# Designing an antibody Fv against YaiI

The target is YaiI, a protein from Enterobacteriaceae. Its site is a largely helical surface where small hydrophobic patches lie among charged side chains.

Target sequence: MAIWVDADACPNVIKEILFRAAERTQTPLTLVANQPLRVPPSRFIRTLRVEQGFDVADNEIVRQCAAGDLVITADIPLAAEVLAKGGAALNPRGERYSEATIRERLTMRDFYGDITGQRRSDRRPG

Starting Fv: VH: QVQLVQSGAEVKKPGSSVKVSCKASGGSFSLSPNIWVRQAPGQGLEWMGRILPIVDRTNYAQKFQGRVTITADKSTTTAYMELSSLRSEDTAVYYCAREEVISPTEARVDWGQGTLVTVSS VL: DIQMTQSPSTLSASVGDRVTITCRASQSINSYLAWYQQKPGKAPKLLIYKASILQSGVPSRFSGSGSGTEFTLTISSLQPDDFATYYCQQYYILPWTFGQGTKLEIK

Predicted structure:
């Protein structure tokens, strides 16, 4: 099992928790970002720098993560792709994504958009 | 057991569009990518695109970008591939497939029976 | 796009022969390679995924190896049912791409 983090959207306090967890459990942790990241020296903790752009970090995480891996992300489409590959996904608050919670989150977004007349596009260039 | 049943063969004129359906039974429709592959007569397999139905996320091969649209209807567990601006070179058998990861050590790909689309004047 | 090149394009062999088909990727795909078998008029059948993992129900005479850019499919003792066309496919970087195919014919 390895842990992947969409670090551009992950709060620093959550990153610190993940650093300690990776060391304690000896679990590979990769933080993916388009900006340089400062991480503690560790044989379990690495960074993967990607080019800036729409979905570049997300596409890299989906490409490299395996079944049984864990992904930390706030992005619903990325979470869905991870689940489709047999991985697990958590939001940065530690809440687990499931097919049911993804459907619920999409329903709440659509309901809110309909009531306020504000429709937000979730589509991203692939 | 997963089954994918595609719509029947079609004969089309150049410049028109075709929409092929792929009805799935068994397994998880929403979290299993629906994939489209075609094969021209006597030729190899050509990957066209895919959709992840739960979030309607699509990816297309660049060759088909702008001409192909893949959609999914979760209520009927049916995916659709529409190809527009048809040319004689689009004559092929069109397959849908579904990729499912069962466990970290087991994966499955199920295929539809194929749909022949003939584009001729 | 990642180009997948198979060799040979056609292979003639006899029942009982050991057969090897090679697939090369234009850039590293790690181990994200699948092998498919296809018989005329039929949909492709997955044989091997992740370069070397044998799909359930596939005979043990089939094996795969390789990583990075170079991969092989091996049939250790060819059977009459194995005469078909074989495709490699990378599933590392979208769009997924297939090799051009290797037709395995009876000698």
């Amino acid at each position: 099992m390895a842990i992947w983090v969409d670090a551009d959207a992950c709060p620093n306090v959550i990153k610190e928790i993940l650093f300690r967890a990776a060391e304690r459990t000896q679990t590979p942790l990769t933080l993916v970002a388009n900006q340089p990241l400062r991480v503690p020296p560790s044989r379990f903790i690495r960074t993967l720098r990607v080019e800036q752009g729409f979905d570049v970090a997300d596409n890299e995480i989906v490409r490299q993560c395996a079944a049984g891996d864990l992904v930390i992300t706030a992005d619903i489409p990325l979470a869905a792709e991870v689940l489709a590959k047999g991985g697990a996904a958590l939001n940065p608050r530690g809440e687990r994504y499931s097919e049911a919670t993804i459907r619920e989150r999409l329903t709440m977004r659509d309901f809110y958009g309909d009531i306020t007349g504000q429709r937000r596009s979730d589509r991203r260039p692939g | 057991q997963v089954q994918l049943v595609q719509s029947g063969a079609e004969v089309k004129k150049p410049g028109s569009s075709v929409k092929v359906s792929c009805k799935a039974s068994g397994g998880s429709f929403s979290l299993s990518p629906n994939i489209w592959v075609r094969q021209a007569p006597g030729q190899g397999l050509e990957w066209m695109g895919r959709i992840l139905p739960i979030v309607d996320r699509t990816n297309y091969a660049q060759k088909f970008q702008g001409r192909v649209t893949i959609t999914a209807d979760k209520s009927t567990t049916t995916a659709y591939m529409e190809l527009s601006s048809l040319r004689s070179e689009d004559t092929a058998v069109y397959y849908c497939a579904r990729e499912e990861v069962i466990s970290p050590t087991e994966a499955r790909v199920d295929w539809g029976q194929g749909t022949l689309v003939t584009v001729s004047s | 796009d990642i180009q997948m090149t198979q060799s040979p394009s056609t292979l003639s062999a006899s029942v009982g022969d050991r057969v090897t088909i090679t697939c090369r990727a234009s850039q590293s795909i790690n181990s994200y390679l699948a092998w498919y078998q296809q018989k005329p008029g039929k949909a492709p059948k997955l044989l091997i995924y992740k370069a070397s993992i044998l799909q359930s129900g596939v005979p043990s005479r089939f094996s795969g190896s390789g990583s990075g850019t170079e991969f092989t499919l091996t049939i250790s003792s060819l059977q009459p049912d194995d005469f078909a066309t074989y495709y490699c496919q990378q599933y590392y970087i979208l769009p997924w791409t297939f090799g051009q195919g290797t037709k395995l014919e009876i000698k």

Binder residues carry HC (heavy chain) or LC (light chain), and unprefixed residues belong to the target. Numbering is sequential along each chain. Every structure and binding outcome here is a computer prediction, with nothing measured. Each round mutates the running best, initially the starting Fv.

## CDR-H2 and CDR-L3

Q: HC N59 has no lasting target contact, while LC Y92 rests on R63. What does HC N59Q with LC Y92A do?

A: The variant ranks lower than the start. HC Q59 only grazes the target's N59, and LC A92 hardly reaches R63. Losing the aromatic ring against that arginine is a plausible cause, though neither mutation is isolated.

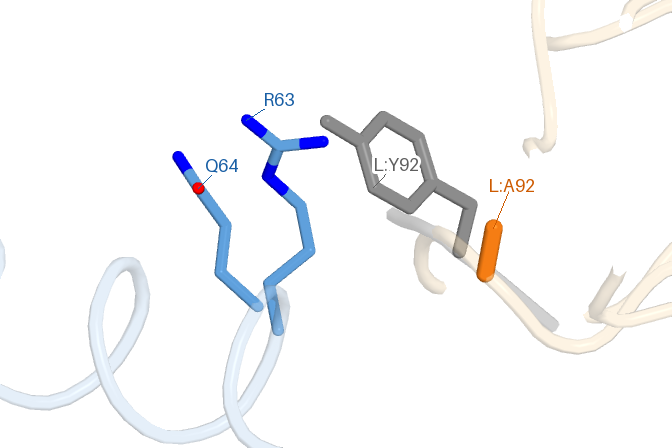
LC Y92A beside target R63 and Q64, with the old side chain gray, the new one orange and target residues blue. In every panel, a dashed line is a polar contact in that particular model; the discussion ignores those that don't recur across predictions.

Q: Neither HC D56 nor LC L94 steadily touches the target. How do HC D56G and LC L94P fare?

A: The pair ranks higher and becomes the running best. The new residues make no steady contact either, so contacts do not explain the gain. Glycine and proline may alter which loop shapes are preferred.

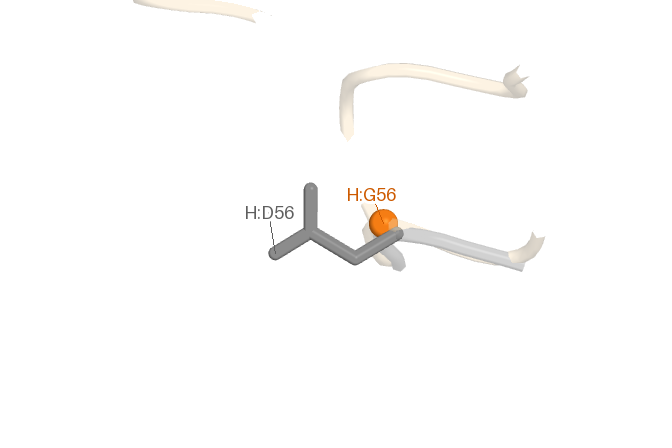
HC D56G, with no target residue close enough to draw.

## The loops facing the target's helices

Q: HC L31 lies against L83 and E99, HC I54 against E99, I102 and R103, and HC S103 brushes A67. What follows from HC L31H/I54K/S103I?

A: This scores far below the running best. No reliable pose emerges, so new contacts are unknown. Polar replacements for leucine and isoleucine may spoil their hydrophobic packing.

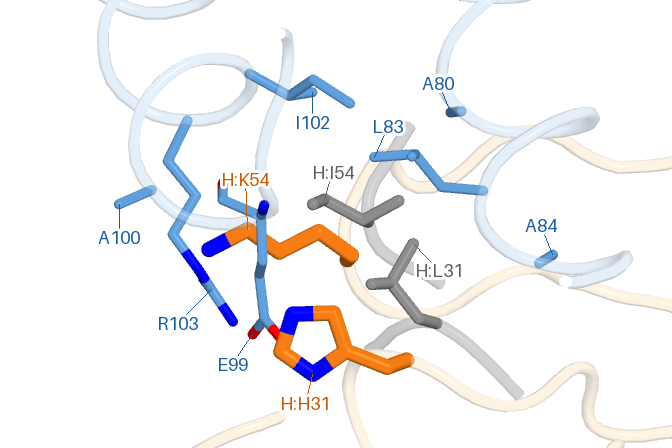
HC L31H/I54K laid onto the earlier pose, near target L83, E99, I102 and R103.

Q: HC S30 hydrogen-bonds to R103. HC R57 forms a salt bridge with E81 and a hydrogen bond to target N59, while LC Y32 skims R63, Q64, C65 and K85. What about HC S30R/R57Q with LC Y32R?

A: It is expected to be a much weaker binder, and its placement is uncertain. Glutamine cannot keep the salt bridge, and the new arginines might be repelled by the target's basic residues.

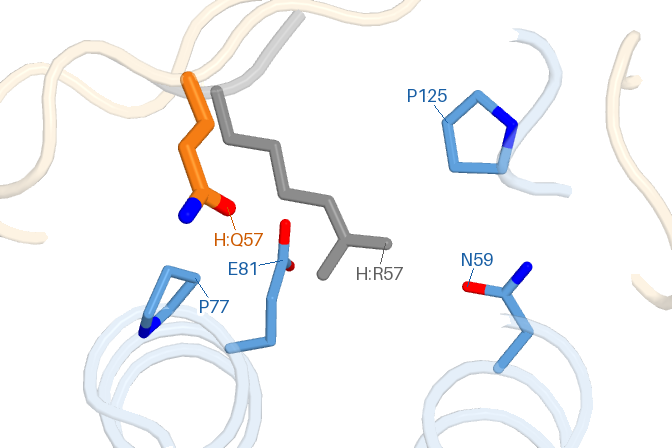
HC R57Q superimposed on the earlier pose, with target N59, P77, E81 and P125.

Q: HC I54 sits on E99, I102 and R103, HC P104 on A67, and LC Y32 lightly meets the region around Q64. Where do HC I54V/P104I and LC Y32F rank?

A: Much lower. HC I104 meets G68, LC F32 leans on Q64, and HC S30 gains a hydrogen bond to E99, but HC V54 only brushes A80, I102, R103 and L106. Looser packing by the shorter valine may outweigh those additions.

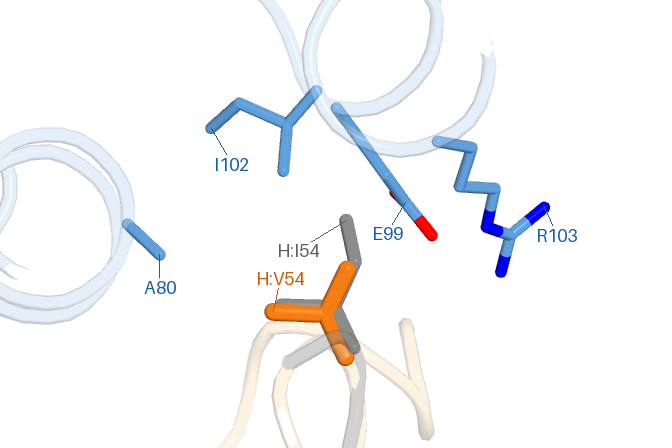
HC I54V among target A80, E99, I102 and R103.

Q: HC N59 lacks a steady partner, and LC Y32 skirts R63 through C65 and K85. What happens with HC N59D and LC Y32F?

A: The pair is predicted to destabilize the complex greatly. The pose shifts, LC F32 makes only glancing contacts, and HC D59 lies near E81. Repulsion between the acids is a likely contributor, although loss of the tyrosine hydroxyl could also matter.

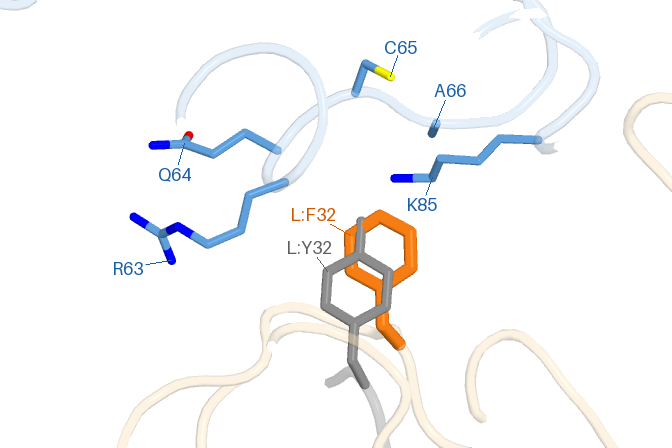
LC Y32F near target R63, Q64, C65, A66 and K85.

Q: HC R50 pairs its charge with E81, HC I54 covers the I102 patch, LC Y32 grazes R63, and LC Y92 rests on it. How does HC R50E/I54S with LC Y32R/Y92R compare?

A: It ranks far lower, with no dependable pose. In the earlier arrangement, an acid would face E81 and arginines would approach R63, so repulsion may compound the loss of hydrophobic bulk.

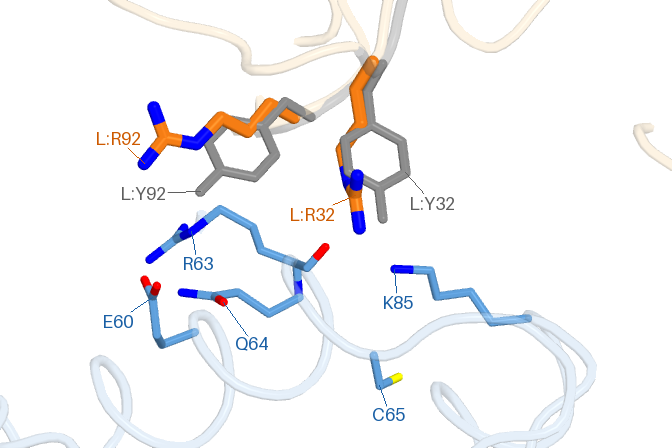
LC Y32R/Y92R placed on the earlier pose, near target E60, R63, Q64 and K85.

Q: HC V55 contacts A80, HC A107 has no steady partner, LC Y32 skims the R63 region, and LC I93 lies on R63. What comes of HC V55I/A107L with LC Y32Q/I93S?

A: The variant scores above the running best and replaces it. HC I55 spans P77, A80 and E81, and LC Q32 hydrogen-bonds to the R63 backbone. LC S93 only grazes R63, while HC L107 remains unengaged. Fuller packing and the new hydrogen bond probably help, but their shares cannot be separated.

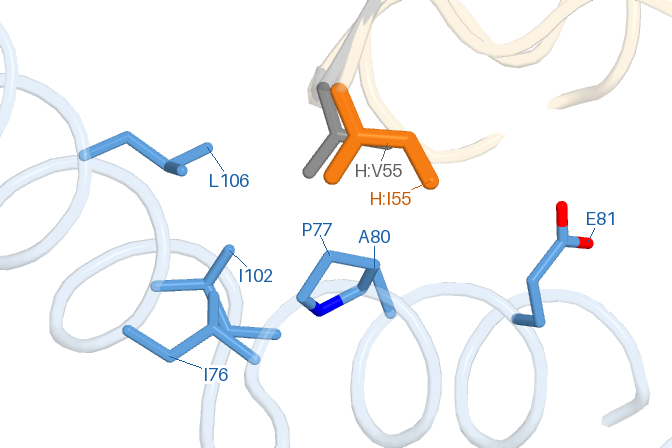
HC V55I with target residues including P77, A80 and E81.

## The heavy-chain loops and the interface rim

Q: HC L31 contacts L83 and E99, HC R57 pairs with E81, HC P104 now just brushes A67, and LC Y92 leans on R63. What do HC L31R/R57Y/P104L and LC Y92W produce?

A: A far weaker binder is expected, and no trustworthy pose is found. Removing a salt bridge while putting charge on a leucine's packing site could account for this.

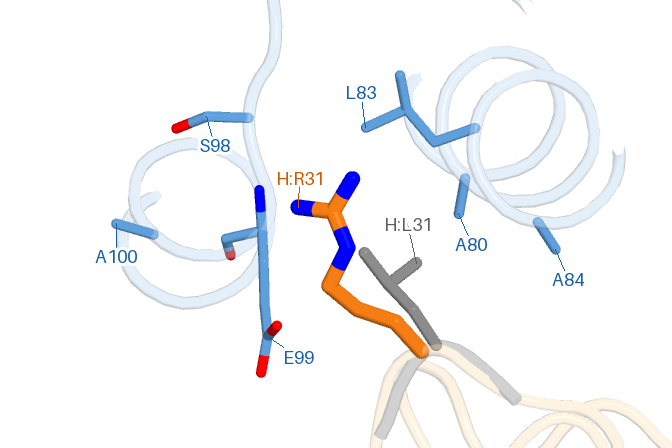
HC L31R overlaid on the earlier pose, near target L83, A84 and E99.

Q: HC G56 has a faint contact with R124, as HC P104 does with A67. How does HC G56T/P104A fare?

A: It scores below the running best. HC T56 has no lasting contact, and HC A104 still grazes A67. Such small differences explain little, so the cost may lie in loop shape.

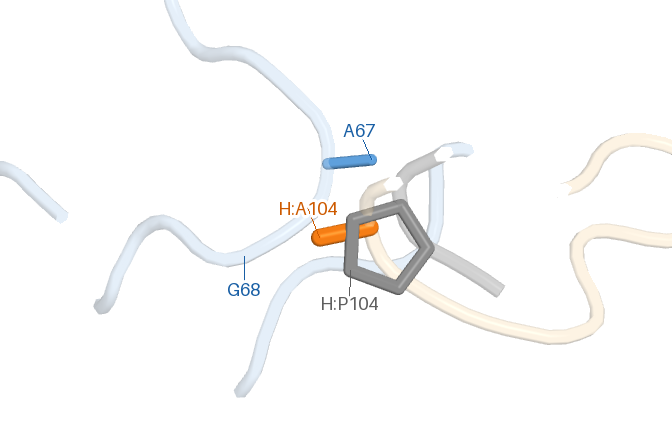
HC P104A beside target A67 and G68.

Q: HC I54 rests on E99 and I102, HC R57 bridges to E81, and HC G56 and HC P104 skim R124 and A67 respectively. What about HC I54A/G56E/R57L/P104A?

A: This ranks much lower and cannot be placed with confidence. Alanine at HC 54 offers less packing surface and leucine cannot form a salt bridge, either of which might be responsible.

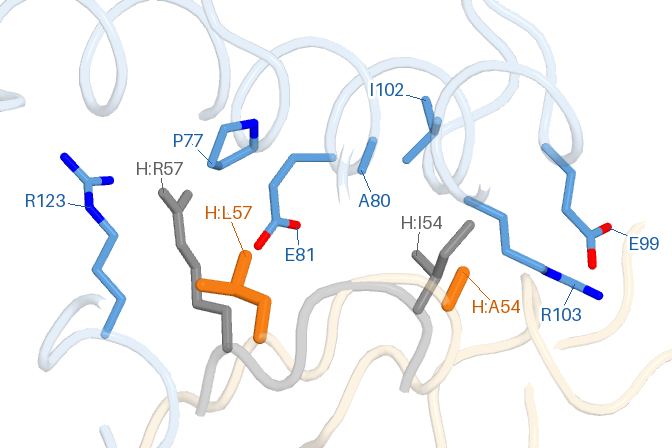
HC I54A/R57L laid onto the earlier pose, with target E81, E99, I102 and R103.

Q: HC S103, HC E106 and LC Y91 currently make no steady target contact. What does HC S103D/E106S with LC Y91H do?

A: It ranks about level, and the running best is kept. The replacements do not engage the target either, which may be why they are tolerated.

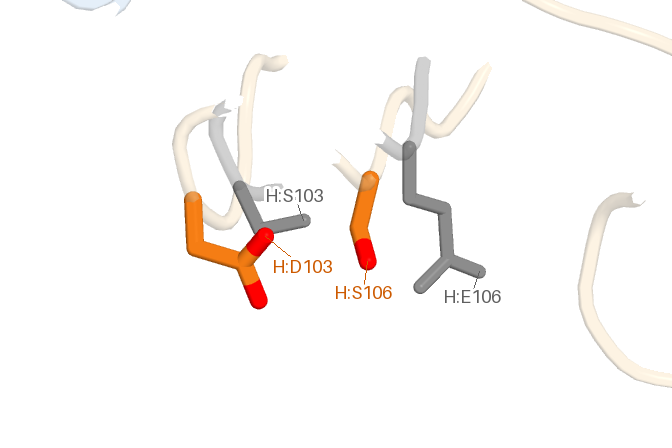
HC S103D/E106S, with no target residue near enough to show.

Q: HC L31 meets L83 and E99, and HC L52 covers A80, E81 and A84. HC P33 grazes A84, and HC G56 grazes R124. Where does HC L31F/P33I/L52E/G56A land?

A: It scores far below the running best, without a reliable pose. Glutamate would plausibly fit poorly against alanines and the acidic E81, and the other, bulkier replacements might crowd the loops.

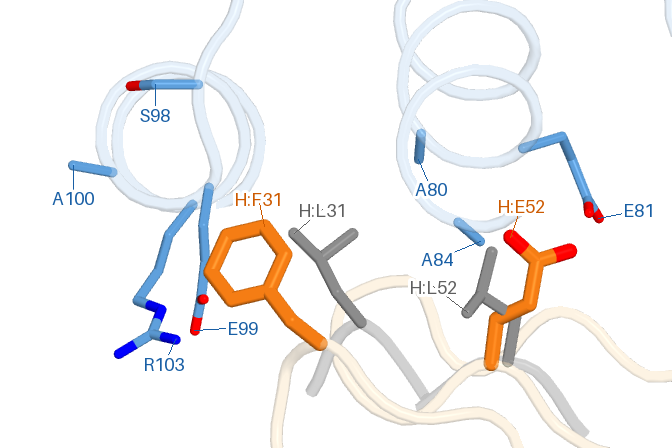
HC L31F/L52E set on the earlier pose, near target A80, E81, A84 and E99.

## Within CDR-L3, CDR-H1 and CDR-H2

Q: LC Y91, LC P95 and LC W96 all lack steady target contacts. What is the effect of LC Y91H/P95H/W96G?

A: The set is predicted to stabilize the complex greatly and becomes the running best. Of the new residues, only LC H91 even brushes the target, at K85. Elsewhere, HC P104 settles on G68, LC N30 hydrogen-bonds to Q64, and LC K50 to the A67 backbone. A reshaped CDR-L3 may let neighboring loops sit closer. LC Y91H also appeared in a neutral round, suggesting that the other mutations or the combination matter.

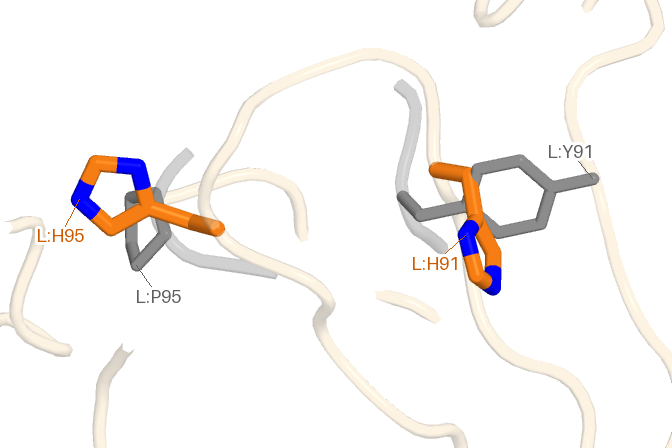
LC Y91H/P95H, with no target residue within drawing range.

Q: HC S28 lightly meets E99, while HC L52 lies across A80, E81 and A84. How does HC S28V/L52V compare?

A: It ranks far lower. HC V52 only grazes E81, and HC V28 only grazes R103. HC S30 loses its hydrogen bond to R103 and HC I54 its packing on E99, although the HC F29 backbone now bonds to R103 and HC L31 reaches A80. Valine may be too short at HC 52, making its neighbors resettle.

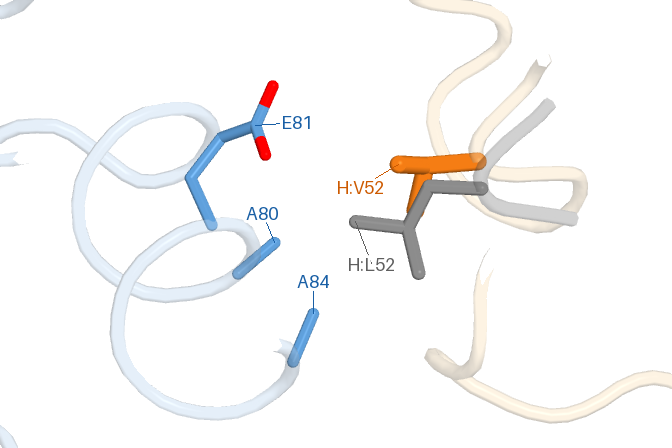
HC L52V facing target A80, E81 and A84.

## The interface as a whole

The overall best comes from round 14 and ranks far higher than the start, with a confidently predicted interface. It carries HC V55I/D56G/A107L and LC Y32Q/Y91H/I93S/L94P/P95H/W96G.

Final Fv: VH: QVQLVQSGAEVKKPGSSVKVSCKASGGSFSLSPNIWVRQAPGQGLEWMGRILPIIGRTNYAQKFQGRVTITADKSTTTAYMELSSLRSEDTAVYYCAREEVISPTELRVDWGQGTLVTVSS VL: DIQMTQSPSTLSASVGDRVTITCRASQSINSQLAWYQQKPGKAPKLLIYKASILQSGVPSRFSGSGSGTEFTLTISSLQPDDFATYYCQQHYSPHGTFGQGTKLEIK

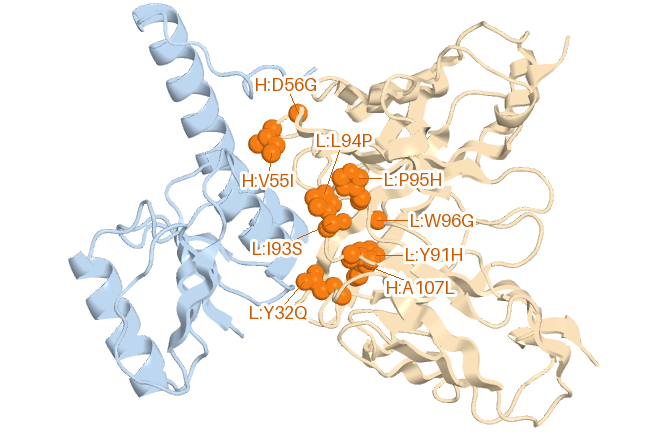
The final complex, with the target pale blue, the binder pale orange and side chains that differ from the start as orange spheres.

Since every round combines mutations, preferences at single positions are inferences. The predictions favor full-sized aliphatic side chains against the helices: leucine at HC 31 and HC 52, and isoleucine at HC 54 and HC 55, together covering P77, A80, L83, A84 and I102. They also favor arginines at HC 50 and HC 57 to pair with E81, and a small hydrogen-bonding residue at HC 30 for R103.

Around the rim, the favored design rests HC V101 on K85 and G86, HC P104 on G68, and the aromatic LC Y92 on R63. LC N30, LC Q32 and LC K50 supply hydrogen bonds. Loop positions with little direct contact are also worth exploring, especially in CDR-L3.

The predictions argue against shortening or charging the aliphatic cluster, removing the arginines at E81, placing acids beside E81, and adding positive charge near R63 or R103.